Student: What is the target, and where does the binder sit on it?

Tutor: It is a Halobacteria protein containing an intracellular proteinase inhibitor BsuPI domain, possibly represented here by just one domain. The modelled site spans strands and loops, with many acidic side chains and accessible backbone.

Student: The target sequence is: MSPADGPTGKREDRHGFDDTKSPITDALGKFVPQAIVKRSLSLSVRTDKETYAPGEPVELTVEIENRLPLPVAVHTPTHRLWGWTVDGELEASDEQIYLPESPSKLSFRAGERKVLTQTWNGLLKRVGDDDTPTRWVEPTCGVHEIGAYLALDGTRPEDTTEIRIAD
The starting antibody Fv is: VH: EVQLVESGGDLVKPGGSLKLSCAASGFTFDSYYMSWVRQTPDKRLEWVATIKHNGKDKYYPDSVKGRFTISRDNAKNTLYLQMSSLKSEDSAMYYCARNPRISSDDPPYWGQGTLVTVSA VL: DIVMTQSPSSLTVTAGEKVTMSCTSSQSLFLSLNNKNRLTWYQQKPGQPPKVLIYWASTRDSGVPDRFTGSGSGTDFTLTISSVQAEDLAVYYCQNYFASRWTFGGGTKLELK

A model of the two together, with the target as the first chain:
């Protein structure tokens, strides 16, 4: 798993071609309304299997594609670039997470597809209070929702898929 | 404004087939998952099918799996439900529905329905 | 598999009364992504299709009177009508959207004396 591909999106200080040497990219992006840019980004999520045992790790693959024939860029309100959920819980946890309101930028070349991978350990994190410790619990058997999203303001590119946990 | 208009409901015999259509307007059709929901004569509401925005990923309850096929034509903003091997239990008002997104405040949206009756 | 349970199955009340009905879910409907619950209330008047009344558990749909209030979080949800009017005669359904599936409660029928 690459730290650079994590939900917070913190990168090493390595600049690519598209961000530092493409003034045309920045100029074109400024003329396209952000509502159109956001609709032109598609996100999909898939898993390595359809059915899992309780507590079995689940491999997630998330793809984000710029469907425009133009380079585009979007901004996130915090350091978080994207996220994943299990049954609507961010990163399979009931933890409330505060992120600094330091905007981040995500750039795509024309038609670029970014592929991200993540592993859910198959357990739900339950954060305790002062009286109880953090616990890791198995999900119930049945259908579960795996979700992913690009962490933009307003309408976000998103996708969900289902898995079954049996036994 | 969002509009969903269903058509194609009819009286059919058991074992028959029927194709429902839903014309969508007033929103970006290919940004939403779409579903069919039905209300049976006993007033129970049942989910029938969902299709993702790409038209490839489709989901069904066991009661219709293998007999019903949901599809969409994003160029025509149209949702379809192909029903086959119809049973009397499939008699219902069928509604076209737009799924809510997890990232927006939009409500689910329903059409007015089209009636399907399966009887001998 | 989420199970939605509504109670009571029916109510008979006098116009002007306060009415409360409940909907419970076999698992949490909370979406941490936006801090809202994936719960929709529908009103179905006789001879009409169901209409969205309240979505995201507490947001009234356009044109819905202020007397309708949705509340609750997690697994337990309530629809309250502060002063029932004659036009509120309907069946009320709760519903969630989960894993591309729609799940409905069995409904609560509201009748007036």
């Amino acid at each position: 798993m690459s730290p650079a591909d994590g939900p917070t999106g913190k990168r090493e200080d390595r600049h690519g071609f598209d961000d530092t040497k493409s003034p045309i990219t920045d100029a074109l992006g400024k003329f396209v309304p952000q509502a159109i840019v956001k609709r032109s980004l598609s996100l999909s999520v898939r898993t390595d299997k359809e059915t899992y045992a309780p507590g079995e790790p689940v491999e997630l693959t998330v793809e984000i594609e710029n469907r425009l024939p133009l380079p585009v860029a979007v901004h996130t309100p915090t350091h978080r670039l994207w996220g994943w959920t299990v049954d609507g819980e961010l990163e399979a946890s009931d933890e409330q997470i505060y992120l600094p309101e330091s905007p981040s930028k995500l750039s795509f070349r024309a038609g670029e597809r970014k592929v991200l991978t993540q592993t859910w350990n198959g357990l739900l994190k339950r954060v305790g209070d002062d009286d109880t410790p953090t616990r890791w619990v198995e999900p119930t058997c049945g259908v579960h929702e795996i979700g992913a999203y690009l962490a933009l303001d307003g309408t976000r590119p998103e996708d969900t898929t289902e898995i079954r946990i049996a036994d | 404004e969002v509009q969903l208009v269903e058509s194609g409901g009819d009286l059919v015999k058991p074992g028959g087939s029927l194709k429902l259509s839903c014309a969508a307007s007033g929103f970006t059709f290919d940004s939403y998952y779409m579903s069919w929901v039905r209300q049976t004569p006993d007033k129970r509401l049942e989910w029938v099918a969902t299709i993702k925005h790409n038209g490839k990923d489709k989901y069904y309850p066991d009661s219709v799996k293998g007999r019903f096929t949901i599809s969409r034509d994003n160029a025509k903003n149209t949702l379809y439900l192909q029903m086959s091997s119809l049973k009397s239990e499939d008699s219902a008002m069928y509604y076209c529905a737009r799924n809510p997104r997890i990232s927006s405040d939009d409500p689910p949206y329903w059409g007015q329905g089209t009636l399907v009756t399966v009887s001998a | 598999d989420i199970v939605m349970t509504q109670s009571p199955s029916s109510l008979t009340v006098t116009a002007g009364e306060k009415v409360t009905m409940s909907c419970t879910s076999s698992q949490s409907l909370f979406l941490s992504l936006n801090n809202k619950n994936r719960l929709t209330w529908y009103q179905q008047k006789p001879g009409q299709p169901p209409k969205v009344l309240i979505y995201w558990a507490s947001t009234r749909d356009s044109g819905v009177p202020d007397r309708f209030t949705g509340s609750g979080s997690g697994t337990d949800f309530t629809l309250t009508i502060s002063s029932v009017q004659a036009e509120d005669l309907a069946v009320y359904y709760c519903q969630n959207y989960f894993a591309s599936r729609w799940t409905f409660g069995g409904g609560t029928k509201l009748e007036l004396k």
How should I read the results?

Tutor: Every effect on binding comes from a calculation on predicted structures, not from an experiment. Numbering is sequential along each chain. Binder residues are marked heavy or light, and all others are the target's. Each mutant is built on and compared with the baseline, the best design so far.

Student: What does heavy Y59F + light F98R + light R101S do?

Tutor: It is predicted to impair binding, so the baseline stays. Light F98 rests against target D87, H144 and E145, whereas arginine only grazes that patch. Target E162 loses both its salt bridge with light R101 and its packing against heavy Y59. Any of these losses could contribute.

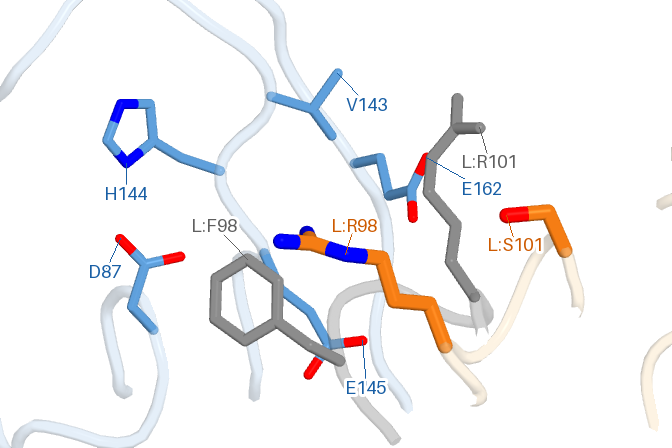
Light F98R + light R101S near target D87, H144, E145 and E162, with old side chains gray, new ones orange and target residues blue. Each close-up shows one of several predicted models, with close polar atoms joined by dashes; the text follows the consensus of the predictions, so the two can differ.

Student: And heavy Y33A?

Tutor: This replacement is predicted to improve binding, and the mutant becomes the baseline. Alanine gives up the tyrosine's hydrogen bonds to target D159 and the T160 backbone. In exchange, heavy K52 bonds to the V45 backbone, and heavy H53 to S42 and the L43 backbone. Perhaps the large tyrosine keeps these neighbours from settling against the target.

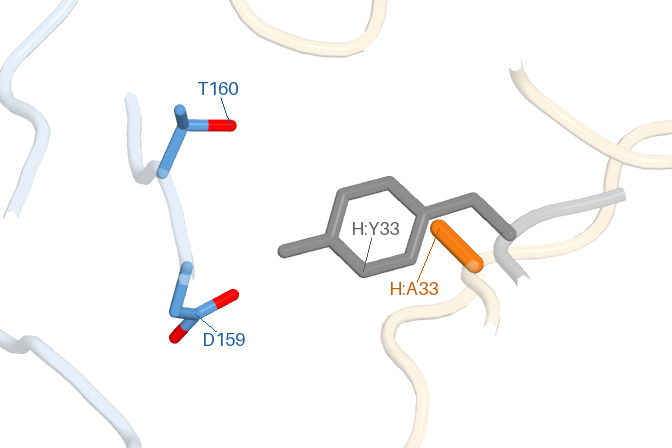
Heavy Y33A beside target D159 and T160.

Student: What about heavy D30N + heavy S104N?

Tutor: Predicted binding is about the same, and neither is kept. Heavy N30 trades a salt bridge with target R67 for a hydrogen bond and packing, plausibly an even exchange. Heavy position 104 only brushes the loop around T155 with either side chain.

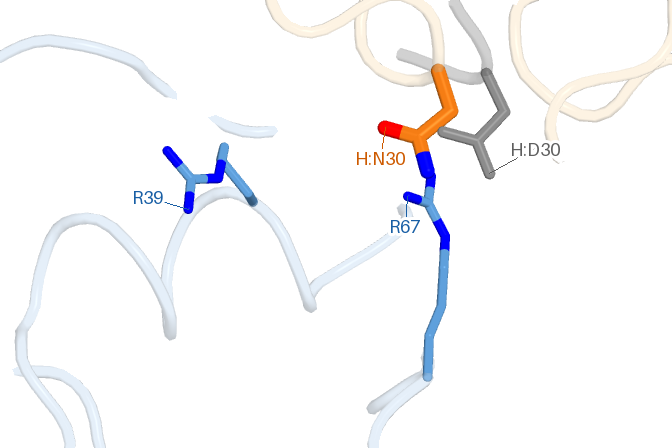
Heavy D30N with target R39 and R67.

Student: How does heavy K52H + heavy S103D fare?

Tutor: It is predicted to impair binding greatly and is dropped. Histidine, shorter than lysine and usually neutral, keeps the bond to the target's T160 backbone but loses the D159 salt bridge and the V45 bond. Heavy D103 gains a salt bridge with R156, yet puts negative charge beside E158, formerly a hydrogen bond partner. Both replacements seem ill suited to this acidic stretch, though their effects cannot be separated.

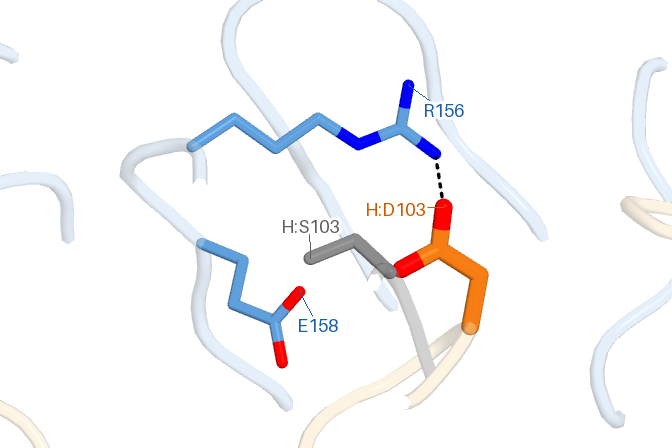
Heavy S103D near target R156 and E158, with the old binder laid onto the new pose.

Student: What happens with heavy I102F + light L31M?

Tutor: Binding is predicted to improve, and both enter the baseline. Heavy I102 offers only a backbone hydrogen bond to target E158. Phenylalanine keeps it and lays its ring against G147, A148, Y149, E158 and T160. Light M31 sits against G88 just as leucine does. The broader packing makes the ring the likelier cause, but no mutant isolates it.

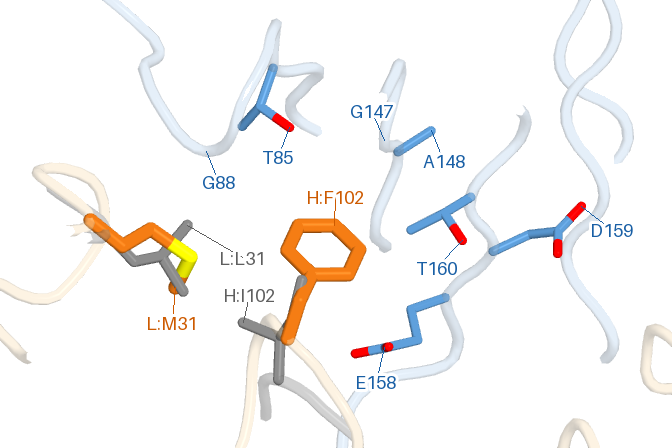
Heavy I102F + light L31M among target G88, G147, A148, E158 and T160.

Student: And heavy K52Y + heavy F102V + light R101L?

Tutor: This mutant is predicted to impair binding severely and is discarded. It cannot be placed reliably on the target, so its contacts are unknown. It removes the positive partners of target D159 and E162 along with the ring at heavy position 102, which may be too many anchors to lose together.

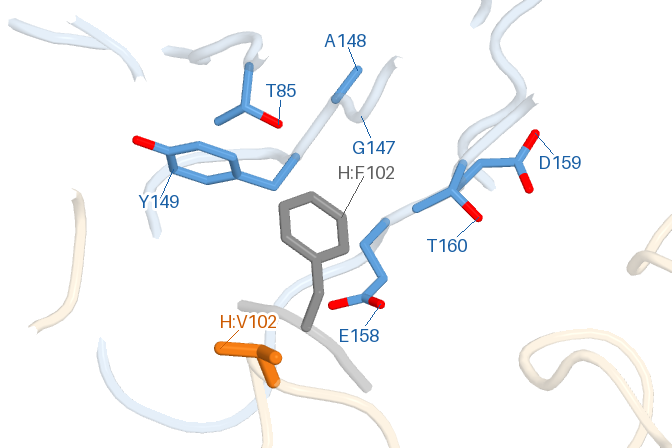
Heavy F102V laid onto the earlier design's pose, near target G147, A148, Y149, E158 and T160.

Student: What does heavy R101N do alone?

Tutor: It leaves predicted binding essentially unchanged, and arginine stays. Asparagine loses the hydrogen bond to the target's R156 backbone but still lies against E158. That suggests neither the bond nor the positive charge is essential here.

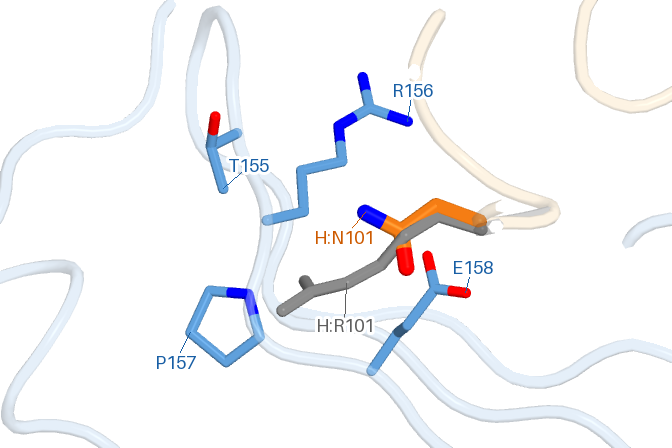
Heavy R101N beside target T155, R156, P157 and E158.

Student: And heavy S103Y?

Tutor: Little change in binding is predicted, so the baseline holds. Tyrosine adds a hydrogen bond to target T85 and packs against T85, Y149 and E158. Meanwhile, heavy F102 loses contact with G147, A148 and Y149. The adjacent rings appear to compete for one surface, cancelling the gain.

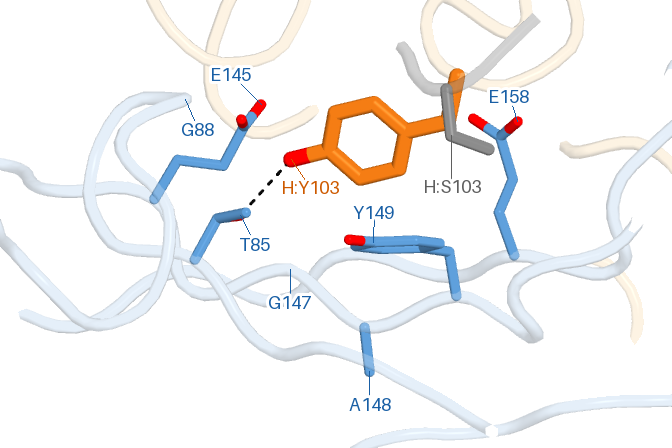
Heavy S103Y with target T85, G147, A148, Y149 and E158.

Student: What comes of reversing a charge with heavy D30R?

Tutor: Binding is predicted to stay about level, and the replacement is not adopted. A salt bridge with target R67 gives way to two positive charges close together, and heavy N54 loses its bond to S44. The contacts do not explain why this is tolerated.

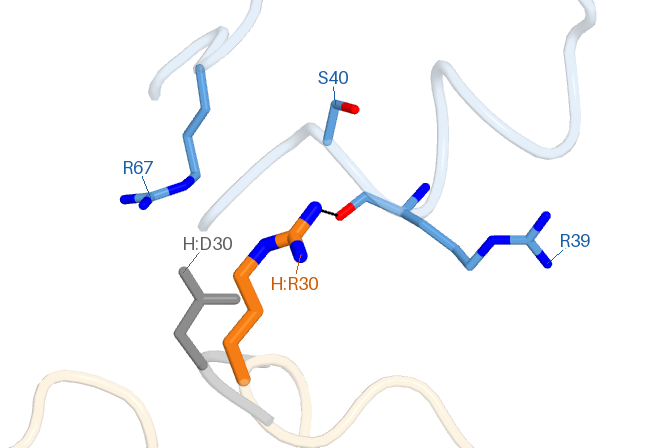
Heavy D30R near target R39, S40 and R67.

Student: How about heavy K52F + heavy S104G + light L33I?

Tutor: Together they are predicted to impair binding sharply, and the baseline is unchanged. Heavy F52 rests on target T160 but cannot supply lysine's salt bridge to D159 or its bonds to the V45 and T160 backbone. Nearby, heavy H53 and heavy N54 also lose hydrogen bonds. Light I33 loses only its L90 contact, and heavy position 104 remains peripheral. Losing the lysine is the main suspect, although it does not change alone.

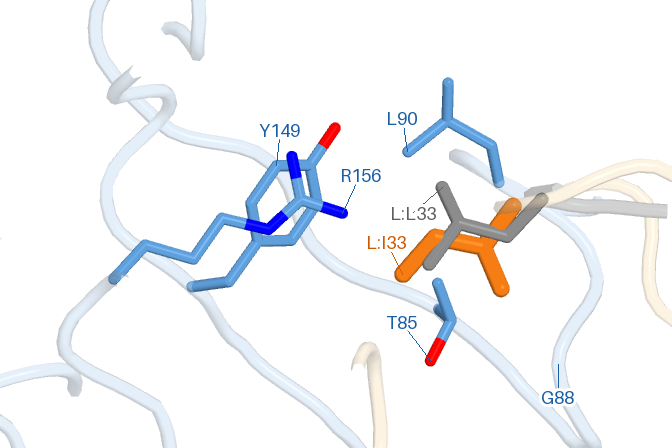
Light L33I among target T85, G88, L90 and Y149.

Student: What is the result of heavy S31T + light F98I?

Tutor: The pair is predicted to impair binding and is set aside. Heavy T31 loses serine's hydrogen bond to target R67, while light I98 scarcely reaches D87 and E145. As with arginine there, the packing of the flat ring is not reproduced, which may account for part of the decline.

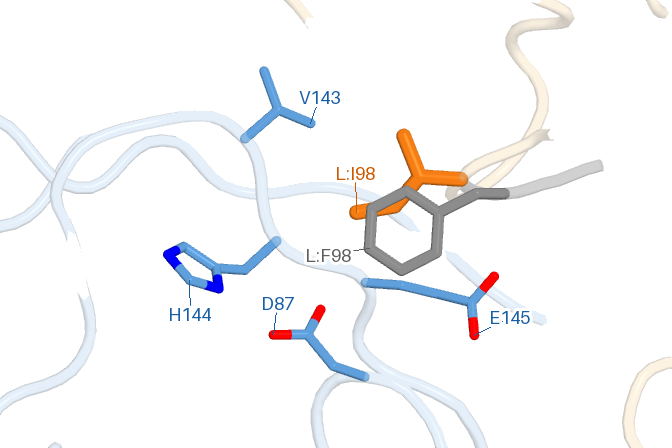
Light F98I beside target D87, V143, H144 and E145.

Student: And light F98E + light S100D?

Tutor: These are predicted to impair binding greatly, so neither is retained. No dependable bound arrangement emerges. A reasonable inference is that removing the ring and adding two negative charges suits a surface bearing D87, E145 and E162 poorly.

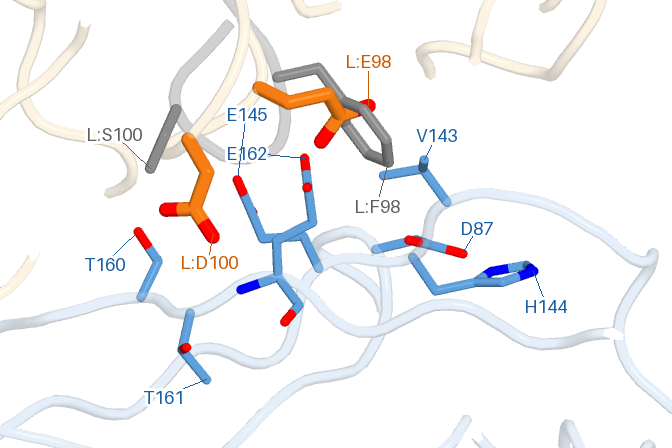
Light F98E + light S100D with target D87, H144, E145, T160 and E162.

Student: What does heavy Y59R + heavy R101K give?

Tutor: The prediction is much the same binding, and the baseline stands. Heavy R59 keeps the packing against target E162 and adds a salt bridge. Heavy K101 preserves arginine's contacts with E158 and the R156 backbone. An extra charge pair need not bring a net gain, possibly because both partners must shed water to form it.

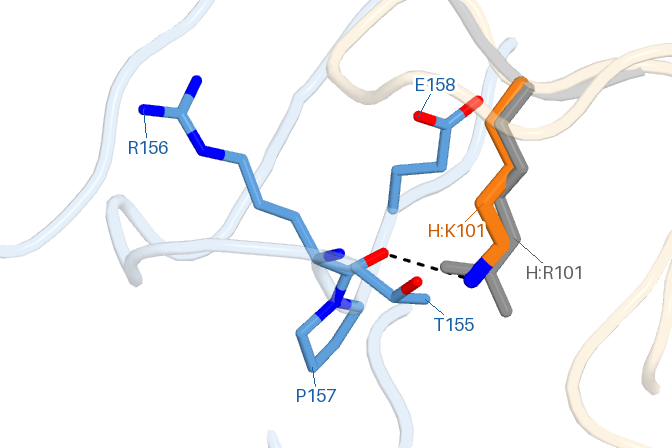
Heavy R101K near target T155, R156, P157 and E158.

Student: What about heavy A33H + heavy S104G + light S100N?

Tutor: This mutant is predicted to improve binding and becomes the baseline. Where alanine has no steady contact, heavy H33 hydrogen bonds to target D159 and to both the side chain and backbone of T160. Smaller than tyrosine, it may restore these bonds without crowding heavy K52, which now also bonds to T161. Light N100 packs and hydrogen bonds with T160, which serine hardly reaches. Heavy G104 adds no firm contact. The credit belongs to the combination.

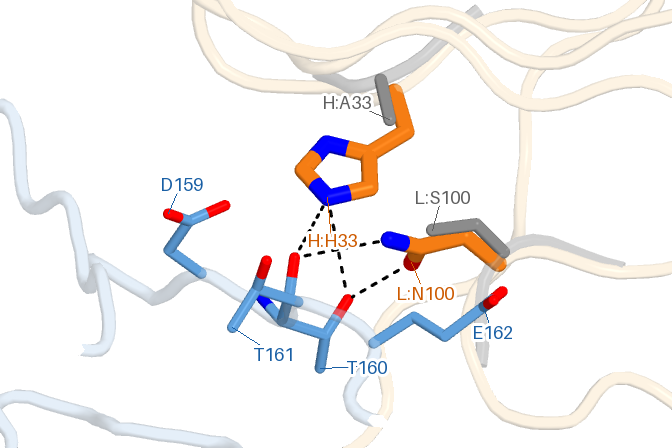
Light S100N + heavy A33H around target D159, T160, T161 and E162.

Student: How does heavy S31R + heavy H53M + light L33G turn out?

Tutor: It is predicted to impair binding heavily and is rejected. Heavy M53 loses histidine's hydrogen bonds to target D159 and the L43 backbone. Light G33 loses the packing against T85, L90 and Y149, and the backbone bond to G88. The binder shifts, and new contacts, including heavy R31 bonding to the K38 and L41 backbone, apparently fail to compensate.

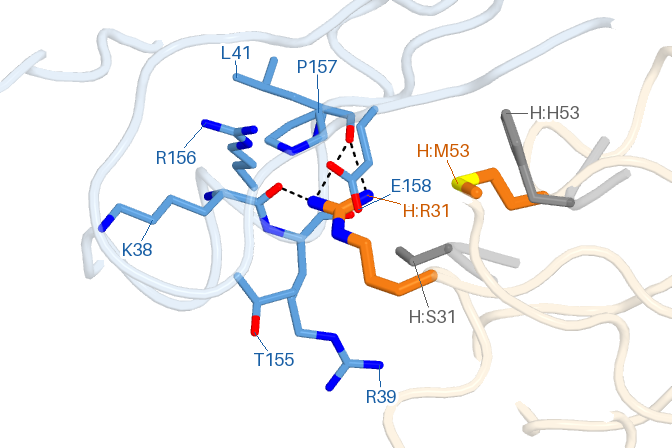
Heavy H53M + heavy S31R with target K38, L41, R156 and E158.

Student: Which design is best overall?

Tutor: The one carrying heavy Y33H + heavy I102F + heavy S104G + light L31M + light S100N. It is predicted to bind far better than the start, and its interface is modelled with confidence.
Its sequence is: VH: EVQLVESGGDLVKPGGSLKLSCAASGFTFDSYHMSWVRQTPDKRLEWVATIKHNGKDKYYPDSVKGRFTISRDNAKNTLYLQMSSLKSEDSAMYYCARNPRFSGDDPPYWGQGTLVTVSA VL: DIVMTQSPSSLTVTAGEKVTMSCTSSQSLFMSLNNKNRLTWYQQKPGQPPKVLIYWASTRDSGVPDRFTGSGSGTDFTLTISSVQAEDLAVYYCQNYFANRWTFGGGTKLELK

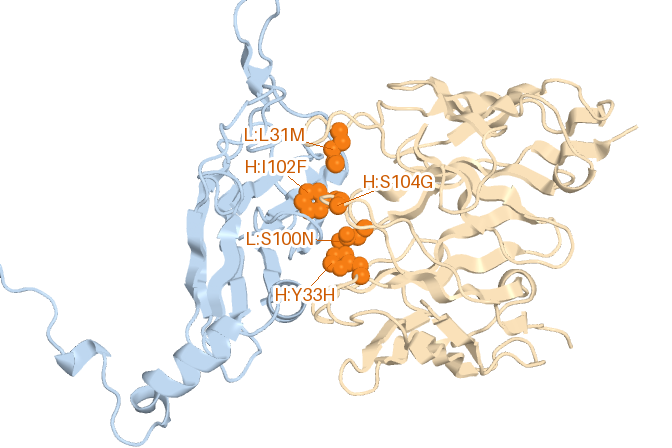
The whole final complex, with the target pale blue, the binder pale orange and side chains that differ from the start as orange spheres.

Student: So what does this target want from a binder?

Tutor: The predictions favor a hydrogen bond network along target E158 to T161, built from lysine at heavy 52, histidines at heavy 33 and 53, and asparagine at light 100. Around it, they favor phenylalanine at heavy 102 over G147 to Y149, another at light 98 against H144 and E145, and leucine at light 33 by L90. Light R38 and light R101 supply positive partners for E145 and E162. Many of these preferences are inferred from contacts and combined replacements. Heavy 30 and heavy 101 tolerate varied side chains.

The predictions argue against adding acidic residues near the target's acidic patches, giving up heavy K52 or either phenylalanine, and placing a bulky tyrosine at heavy 33. They favor new contacts that leave the neighbouring anchors in place.